The target is a bacterial MORN repeat protein.

Target sequence: MSTNELKFCSGNYHDGSKKFTGTYIDGIQNGKHYNRRVGVWKFWYINGKMKFEGLYKYGKLVSKKCWNSDGEVINCDLLDITRSDEEIIFKDES

The starting design is a helical minibinder of 63 residues: DEEMSEEDLERLHRRNIRKLIRKFRSGEISEEEFRERLRRIKSAFAFFPEETIERIIEEFMRQ

Here is the predicted structure of the unmutated complex.
Amino acid sequence: MSTNELKFCSGNYHDGSKKFTGTYIDGIQNGKHYNRRVGVWKFWYINGKMKFEGLYKYGKLVSKKCWNSDGEVINCDLLDITRSDEEIIFKDES
Amino acid sequence: DEEMSEEDLERLHRRNIRKLIRKFRSGEISEEEFRERLRRIKSAFAFFPEETIERIIEEFMRQ
């Protein structure tokens, strides 16, 4: 038997400004946690401008938009957001 | 295995809406808290059509 719970997470920069917000599904199978991003995820630069907005469907990124720190839309390939974002989520799991 | 199907995701969506409506009806949460949590659930399932959340709410309210 497995359980799946919807959970919200967020993080801040050192100065308290918003860094990211998102939701994930916390799946428990045989006492172990399996987490997958779901829904709208947002990341900001420390200056408060949007960096990334992505829509996840159970761990799969189905649409995305990225900006540089000046607020201009850029190709997301210029940002390395997936690896860092995944580590942030798993650090918030207890 | 560990993957959730479209049906599994819809079931989770419905469960979260039902739980939230129940808490509001019982007085456990305020209208302000209800609206904020509903926004979070809507955002979490934004890959579904917007009418999906409206349908779930309508179905539960008819009980």
């Amino acid at each position: 038997m497995s359980t799946n719970e919807l959970k919200f997470c967020s993080g801040n920069y050192h100065d308290g400004s918003k860094k990211f917000t998102g939701t994930y599904i916390d799946g428990i199978q045989n006492g172990k946690h399996y987490n997958r991003r779901v829904g709208v995820w947002k990341f900001w630069y420390i200056n408060g401008k949007m960096k990334f907005e992505g829509l996840y469907k159970y761990g799969k990124l189905v649409s995305k938009k990225c900006w540089n720190s000046d607020g201009e839309v850029i190709n997301c390939d210029l940002l390395d957001i997936t690896r860092s974002d995944e580590e942030i989520i798993f650090k918030d799991e207890s | 295995d560990e993957e959730m199907s479209e049906e599994d995701l819809e079931r989770l969506h419905r469960r979260n809406i039902r739980k939230l409506i129940r808490k509001f009806r019982s007085g456990e949460i305020s209208e302000e808290e209800f609206r904020e949590r509903l926004r979070r659930i809507k955002s979490a399932f934004a890959f579904f059509p917007e009418e999906t959340i409206e349908r779930i709410i309508e179905e539960f309210m008819r009980q």

The site spans several target strands and their loops. It offers a largely hydrophobic surface formed by Leu6, Phe8, Thr23, Ile25, Val38 and Tyr58, accessible backbone at Gly39 and Val40, and a positive charge at Lys57. All structures and binding effects described here are computed predictions, not laboratory measurements.

## Variant 1: M4L/R15Y

M4L/R15Y appears inconsequential for predicted binding, and the starting design is kept. Binder Leu4 covers target Asn4, Ile25 and Tyr58 as methionine does, suggesting that either aliphatic side chain fits. Tyr15 gives up binder Arg15's hydrogen bond to the target Asn4 backbone. Elsewhere, binder Glu2 gains contact with target Gln29 while binder Phe47 leaves target Val38, so gains and losses may cancel.

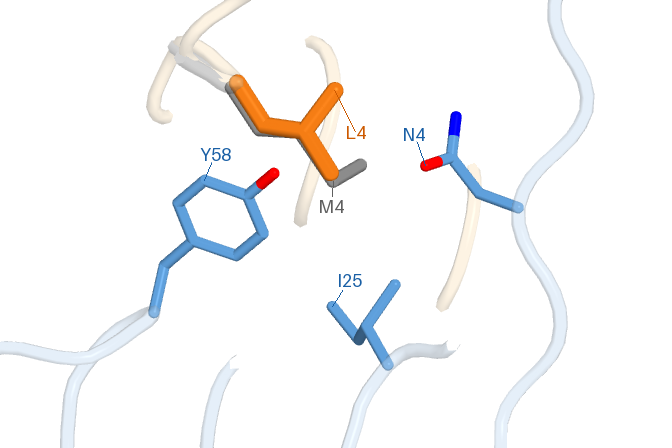
M4L, with the old side chain in gray, the new in orange, and target Asn4, Ile25 and Tyr58 in blue. Each close-up shows one of several predicted models, with close polar atoms joined by dashes; the text goes by what most predictions agree on, which may be fewer bonds.

## Variant 2: L12I/F47V

Introducing L12I/F47V sharply lowers predicted affinity. In the starting design, binder Leu12 rests on target Ile25, and binder loop residue Phe47 lies against target Val38 and Lys57. The variant cannot be placed reliably. Valine may be too short to replace the ring, though branched isoleucine could also disturb the first helix.

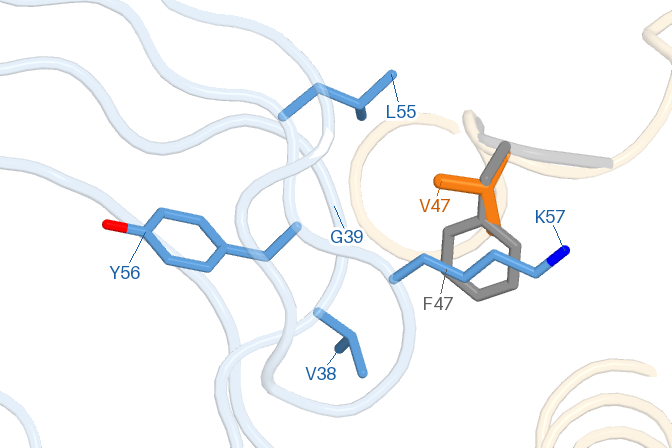
F47V beside target Val38, Leu55 and Lys57.

## Variant 3: E2L/L9M

In a word, the prediction for E2L/L9M is worse, and by a wide margin. Binder Glu2 only grazes target Gln29 and Tyr58, whereas binder Leu9 sits against target Lys57 and Tyr58. The new contacts are uncertain, but flexible methionine may fill that space less well than leucine.

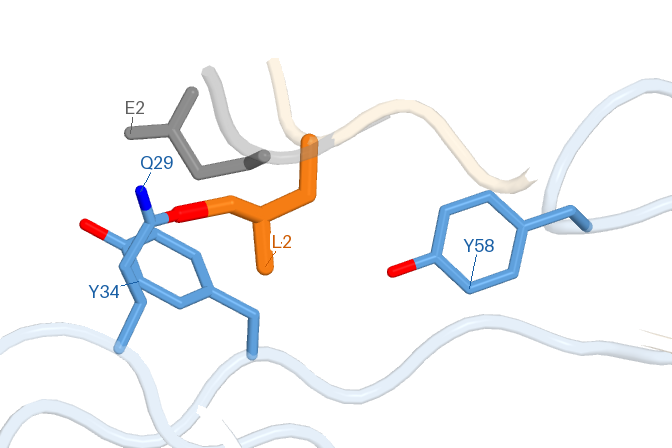
E2L near target Gln29, Tyr34 and Tyr58.

## Variant 4: E2Y/F47D

E2Y/F47D is predicted to make the design bind far worse, with no dependable binding arrangement. Aspartate replaces the binder ring that covers target Val38 with a small charged group, plausibly a poor trade even near target Lys57. The effect of tyrosine at the lightly engaged binder position 2 cannot be separated.

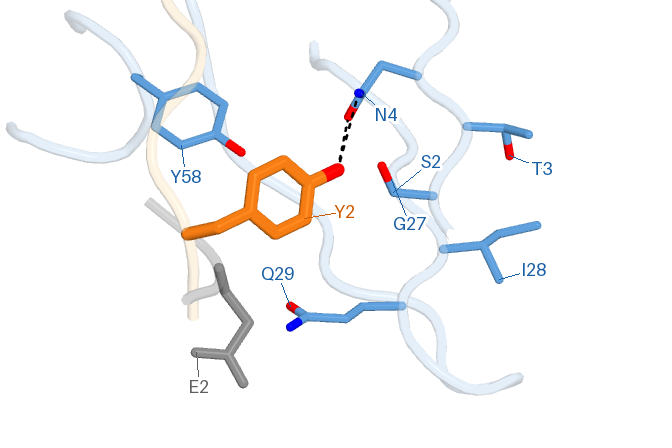
E2Y near target Asn4, Gln29 and Tyr58.

## Variant 5: M4Y/L9W

M4Y/L9W appears highly detrimental to modelled binding. Binder Met4 and Leu9 both lean on target Tyr58, and two bulky aromatics may overcrowd that shared space. The variant's placement is too uncertain to confirm this.

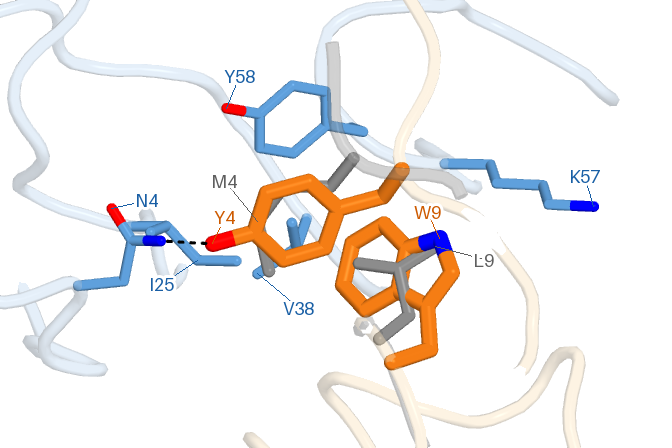
M4Y/L9W with target Ile25, Lys57 and Tyr58.

## Variant 6: D1S/I53L

Introducing D1S/I53L raises predicted affinity, giving a new best design so far, and both substitutions carry forward. Binder Asp1 has no stable target contact, while Ser1 brushes target Gln29. Position 53, in the binder's third helix, stays off the interface with either residue. These contacts hardly explain the gain.

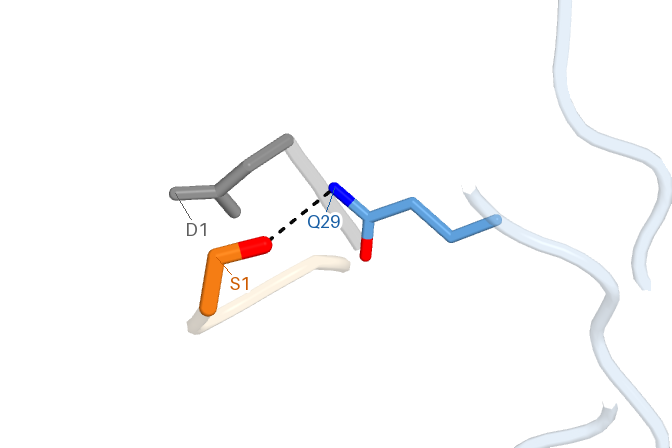
D1S near target Gln29, with the old binder superimposed on the new pose.

## Variant 7: E2P/R40I

The predicted verdict on E2P/R40I is much worse. Beforehand, binder Glu2 skims target Tyr58, and Arg40 in the binder's second helix lies against target Phe8. Afterwards, no trustworthy complex emerges. Arginine's long chain and flat charged tip suit an aromatic face that isoleucine may struggle to reach.

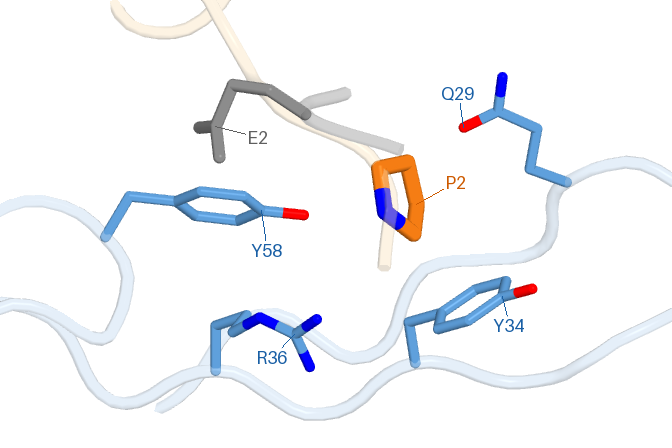
E2P near target Tyr34, Arg36 and Tyr58.

## Variant 8: R40I/F47Q

R40I/F47Q makes the design bind far worse in the prediction, leaving its position unresolved. It replaces both the binder arginine on target Phe8 and the binder ring on target Val38 and Lys57. Isoleucine's shorter reach, glutamine's polarity or both could be responsible.

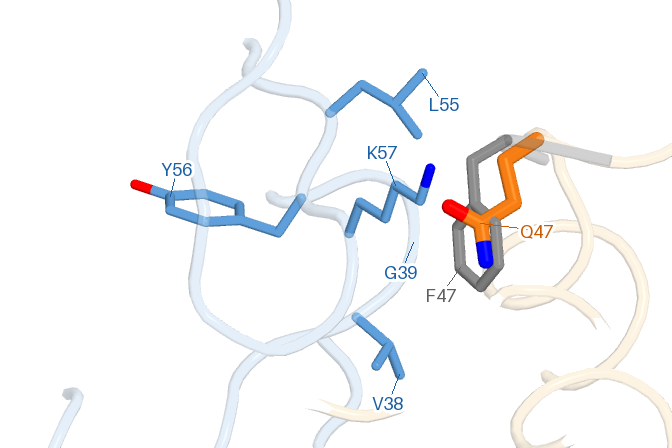
F47Q beside target Val38, Tyr56 and Lys57.

## Variant 9: E6T/A44D

E6T/A44D appears very damaging to computed binding and yields no reliable complex. Threonine cannot keep binder Glu6's salt bridge to target Lys57. Binder Ala44 nestles against target Leu6 and Thr23 while its backbone hydrogen-bonds to target Gly39, so aspartate probably brings bulk and charge to a tight spot.

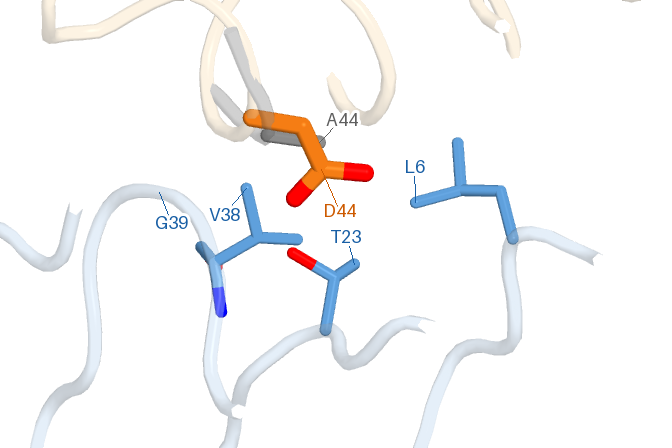
A44D by target Leu6, Thr23 and Gly39, with the variant superimposed on the earlier pose.

## Variant 10: E2Y/F47R

Introducing E2Y/F47R greatly lowers expected affinity, and the new contacts cannot be assigned. Binder Glu2 has only a glancing contact with target Tyr58 to lose. Arginine in place of binder Phe47 may both cover target Val38 poorly and repel target Lys57, although the tyrosine could contribute too.

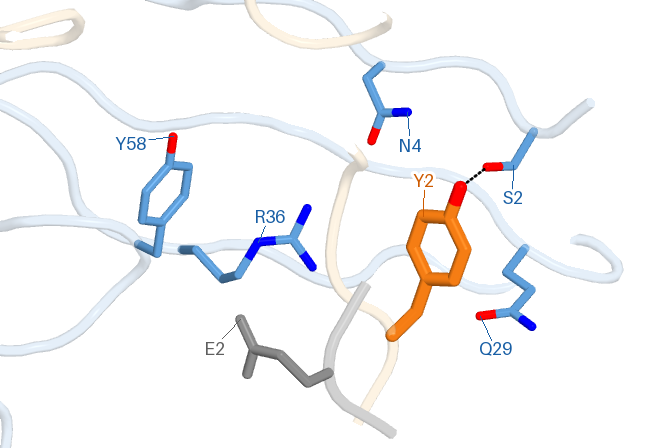
E2Y with target Gln29, Arg36 and Tyr58.

## Variant 11: E2P/E6D

Summed up in a word, predicted binding with E2P/E6D is better, and both substitutions join the best design so far. Where binder Glu2 skims target Tyr58, Pro2 hydrogen-bonds to it through the backbone and rests on target Tyr34. Binder Asp6 keeps the salt bridge to target Lys57 without glutamate's packing. In this design, binder Ser1 also meets target Tyr34 and hydrogen-bonds to target Arg36.

Proline may steady the terminal loop while offering its ring to an aromatic partner, but neither substitution is tested alone. Its acceptance here points to R40I as the likelier problem in variant 7.

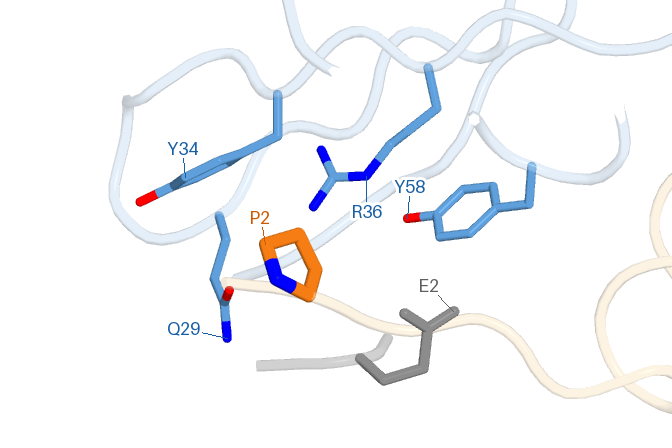
E2P by target Tyr34, Arg36 and Tyr58, with the old binder superimposed on the new pose.

## Variant 12: S1P/R40N

S1P/R40N is expected to make the design bind much worse. Binder Pro1 stays on target Tyr34 but lacks serine's hydrogen bond to target Arg36. Binder Asn40 still contacts target Phe8, yet binder Ala44 loses its backbone bond to target Gly39, and binder Phe45 leaves target Leu6. The second helix may be seated less well.

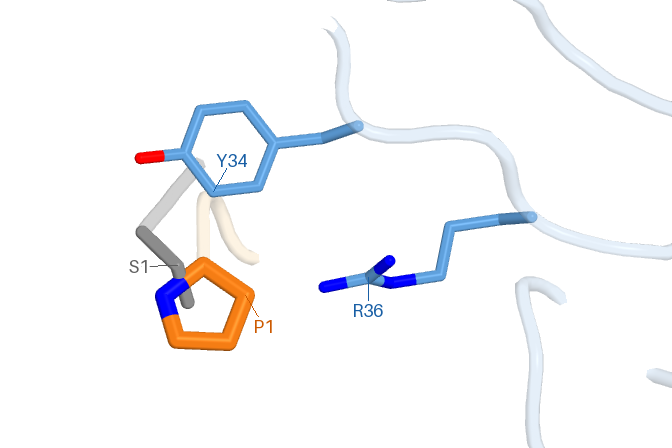
S1P beside target Tyr34 and Arg36.

## Variant 13: E51S/Q63E

E51S/Q63E appears to matter little for predicted binding and is not kept. Neither binder position, in the third helix and at the chain's end respectively, engages the target before or after, which probably explains the tolerance.

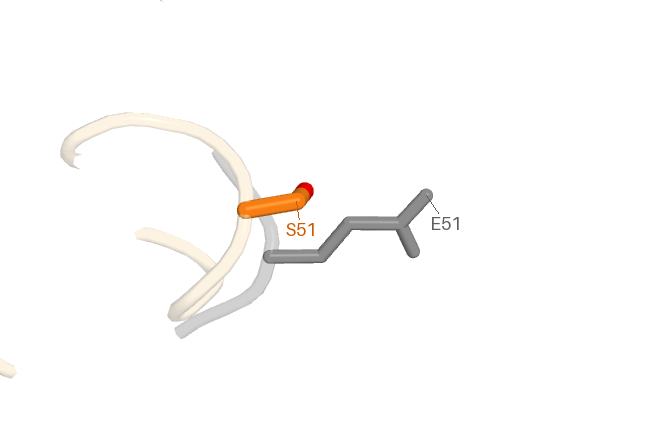
E51S, with no target residue close enough to draw.

## Variant 14: F34L/E36R

Introducing F34L/E36R lowers modelled affinity substantially. Both positions lie in the binder's second helix and lack stable target contacts before and after, yet binder Ser1 loses its packing against target Tyr34. An indirect effect on the fold is possible, but the contacts do not account for so large a drop.

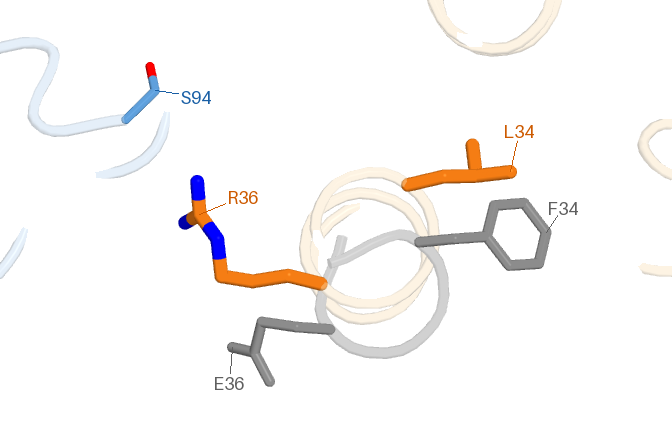
F34L/E36R with target Ser94.

## Variant 15: K42R/F60V

The word for K42R/F60V is neutral, as far as predicted binding goes, and it is not carried forward. These positions in the binder's second and third helices remain off the interface. Binder Ser1 loses its hydrogen bond to target Arg36, which suggests that this bond is dispensable.

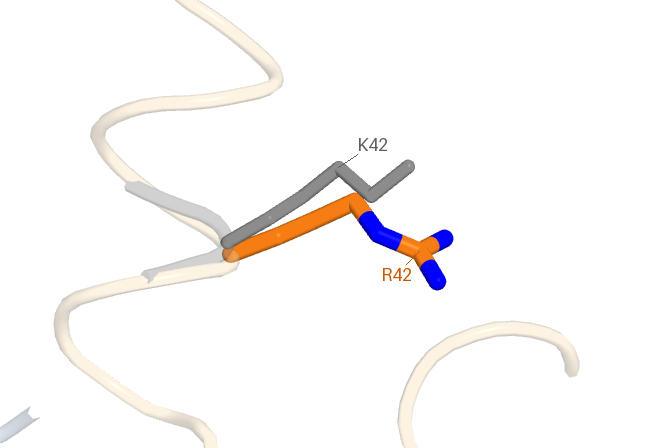
K42R, with no target residue within drawing distance.

## Variant 16: E3Q/R40I

E3Q/R40I is computed to make the design bind far worse. Binder Gln3 grazes target Tyr58 just as glutamate does. Binder Ile40, however, only brushes target Phe8 and Thr23, losing arginine's fuller contact with the ring. This supports a role for binder Arg40, though it never changes alone.

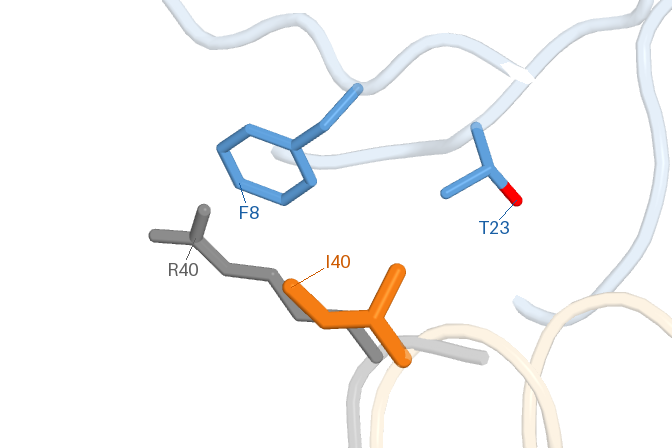
R40I beside target Phe8 and Thr23.

## Variant 17: N16R/F45I

N16R/F45I appears strongly detrimental to predicted binding, with no clear placement on the target. Binder Asn16 and Phe45 converge on target Leu6 from different helices. A long charged arginine and a smaller, branched isoleucine may enclose that leucine poorly.

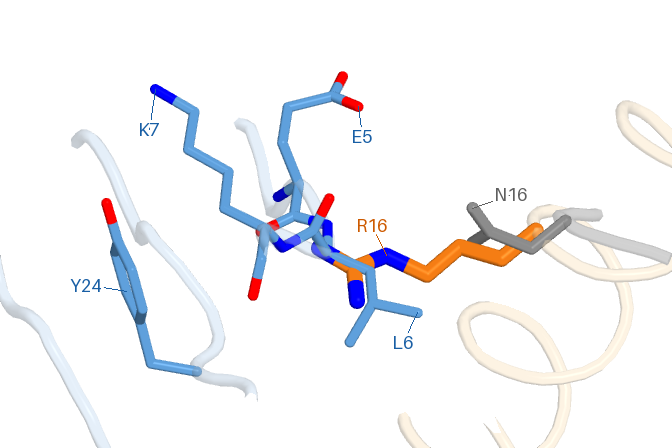
N16R near target Leu6, Lys7 and Tyr24, with the variant superimposed on the earlier pose.

## Variant 18: E3K/L9E

Introducing E3K/L9E steeply lowers predicted affinity. Binder position 3 keeps its faint contact with target Tyr58. Binder Glu9 loses leucine's packing on target Lys57 and Tyr58 and merely skims the lysine, so opposite charge seems no substitute for hydrophobic fit. Binder Phe47 also trades target Val38 for Val62, and binder Ser43 loses its backbone hydrogen bond to target Val40.

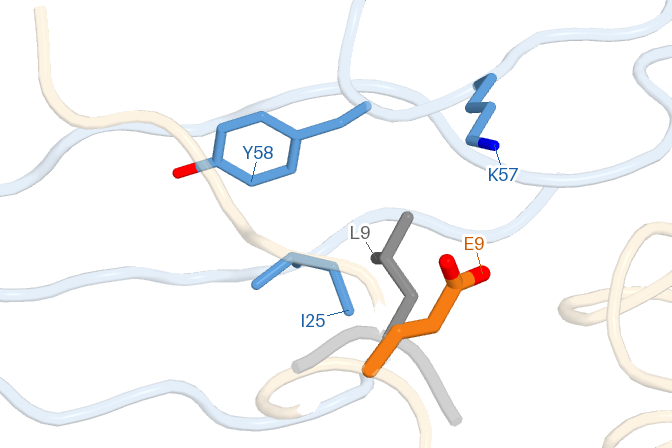
L9E near target Ile25, Lys57 and Tyr58.

## What the target wants

The best design overall is variant 11, carrying D1S/E2P/E6D/I53L. It is predicted to bind far better than the start, with a confidently modelled interface.

Final sequence: SPEMSDEDLERLHRRNIRKLIRKFRSGEISEEEFRERLRRIKSAFAFFPEETLERIIEEFMRQ

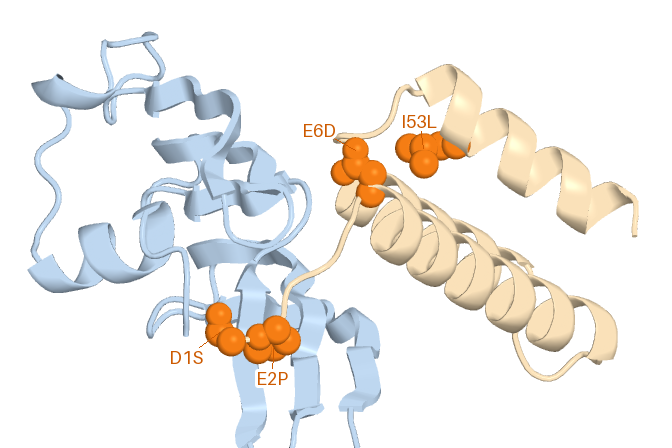
The final complex, with the target in pale blue, the binder in pale orange and the D1S/E2P/E6D/I53L side chains as orange spheres.

Because substitutions come in pairs, preferences at single positions are inferences. At the binder's N-terminus, the predictions favor Ser1 and Pro2 against target Tyr34, methionine or leucine at binder position 4, and an acidic residue at binder position 6 for target Lys57.

They also favor preserving the central packing: binder Leu9 on target Lys57 and Tyr58, binder Leu12 on target Ile25, binder Asn16 and Phe45 around target Leu6, the binder's long Arg40 on target Phe8, and its aromatic Phe47 on target Val38 and Lys57. A small side chain at binder position 44 probably lets binder Ser43 and Ala44 pair with the target backbone at Val40 and Gly39.

The predictions disfavor charge at binder positions 9, 44 and 47, bulky aromatics at 4 and 9 together, and shorter side chains at 40. Positions away from the interface also need care, since changing them can still weaken predicted binding considerably.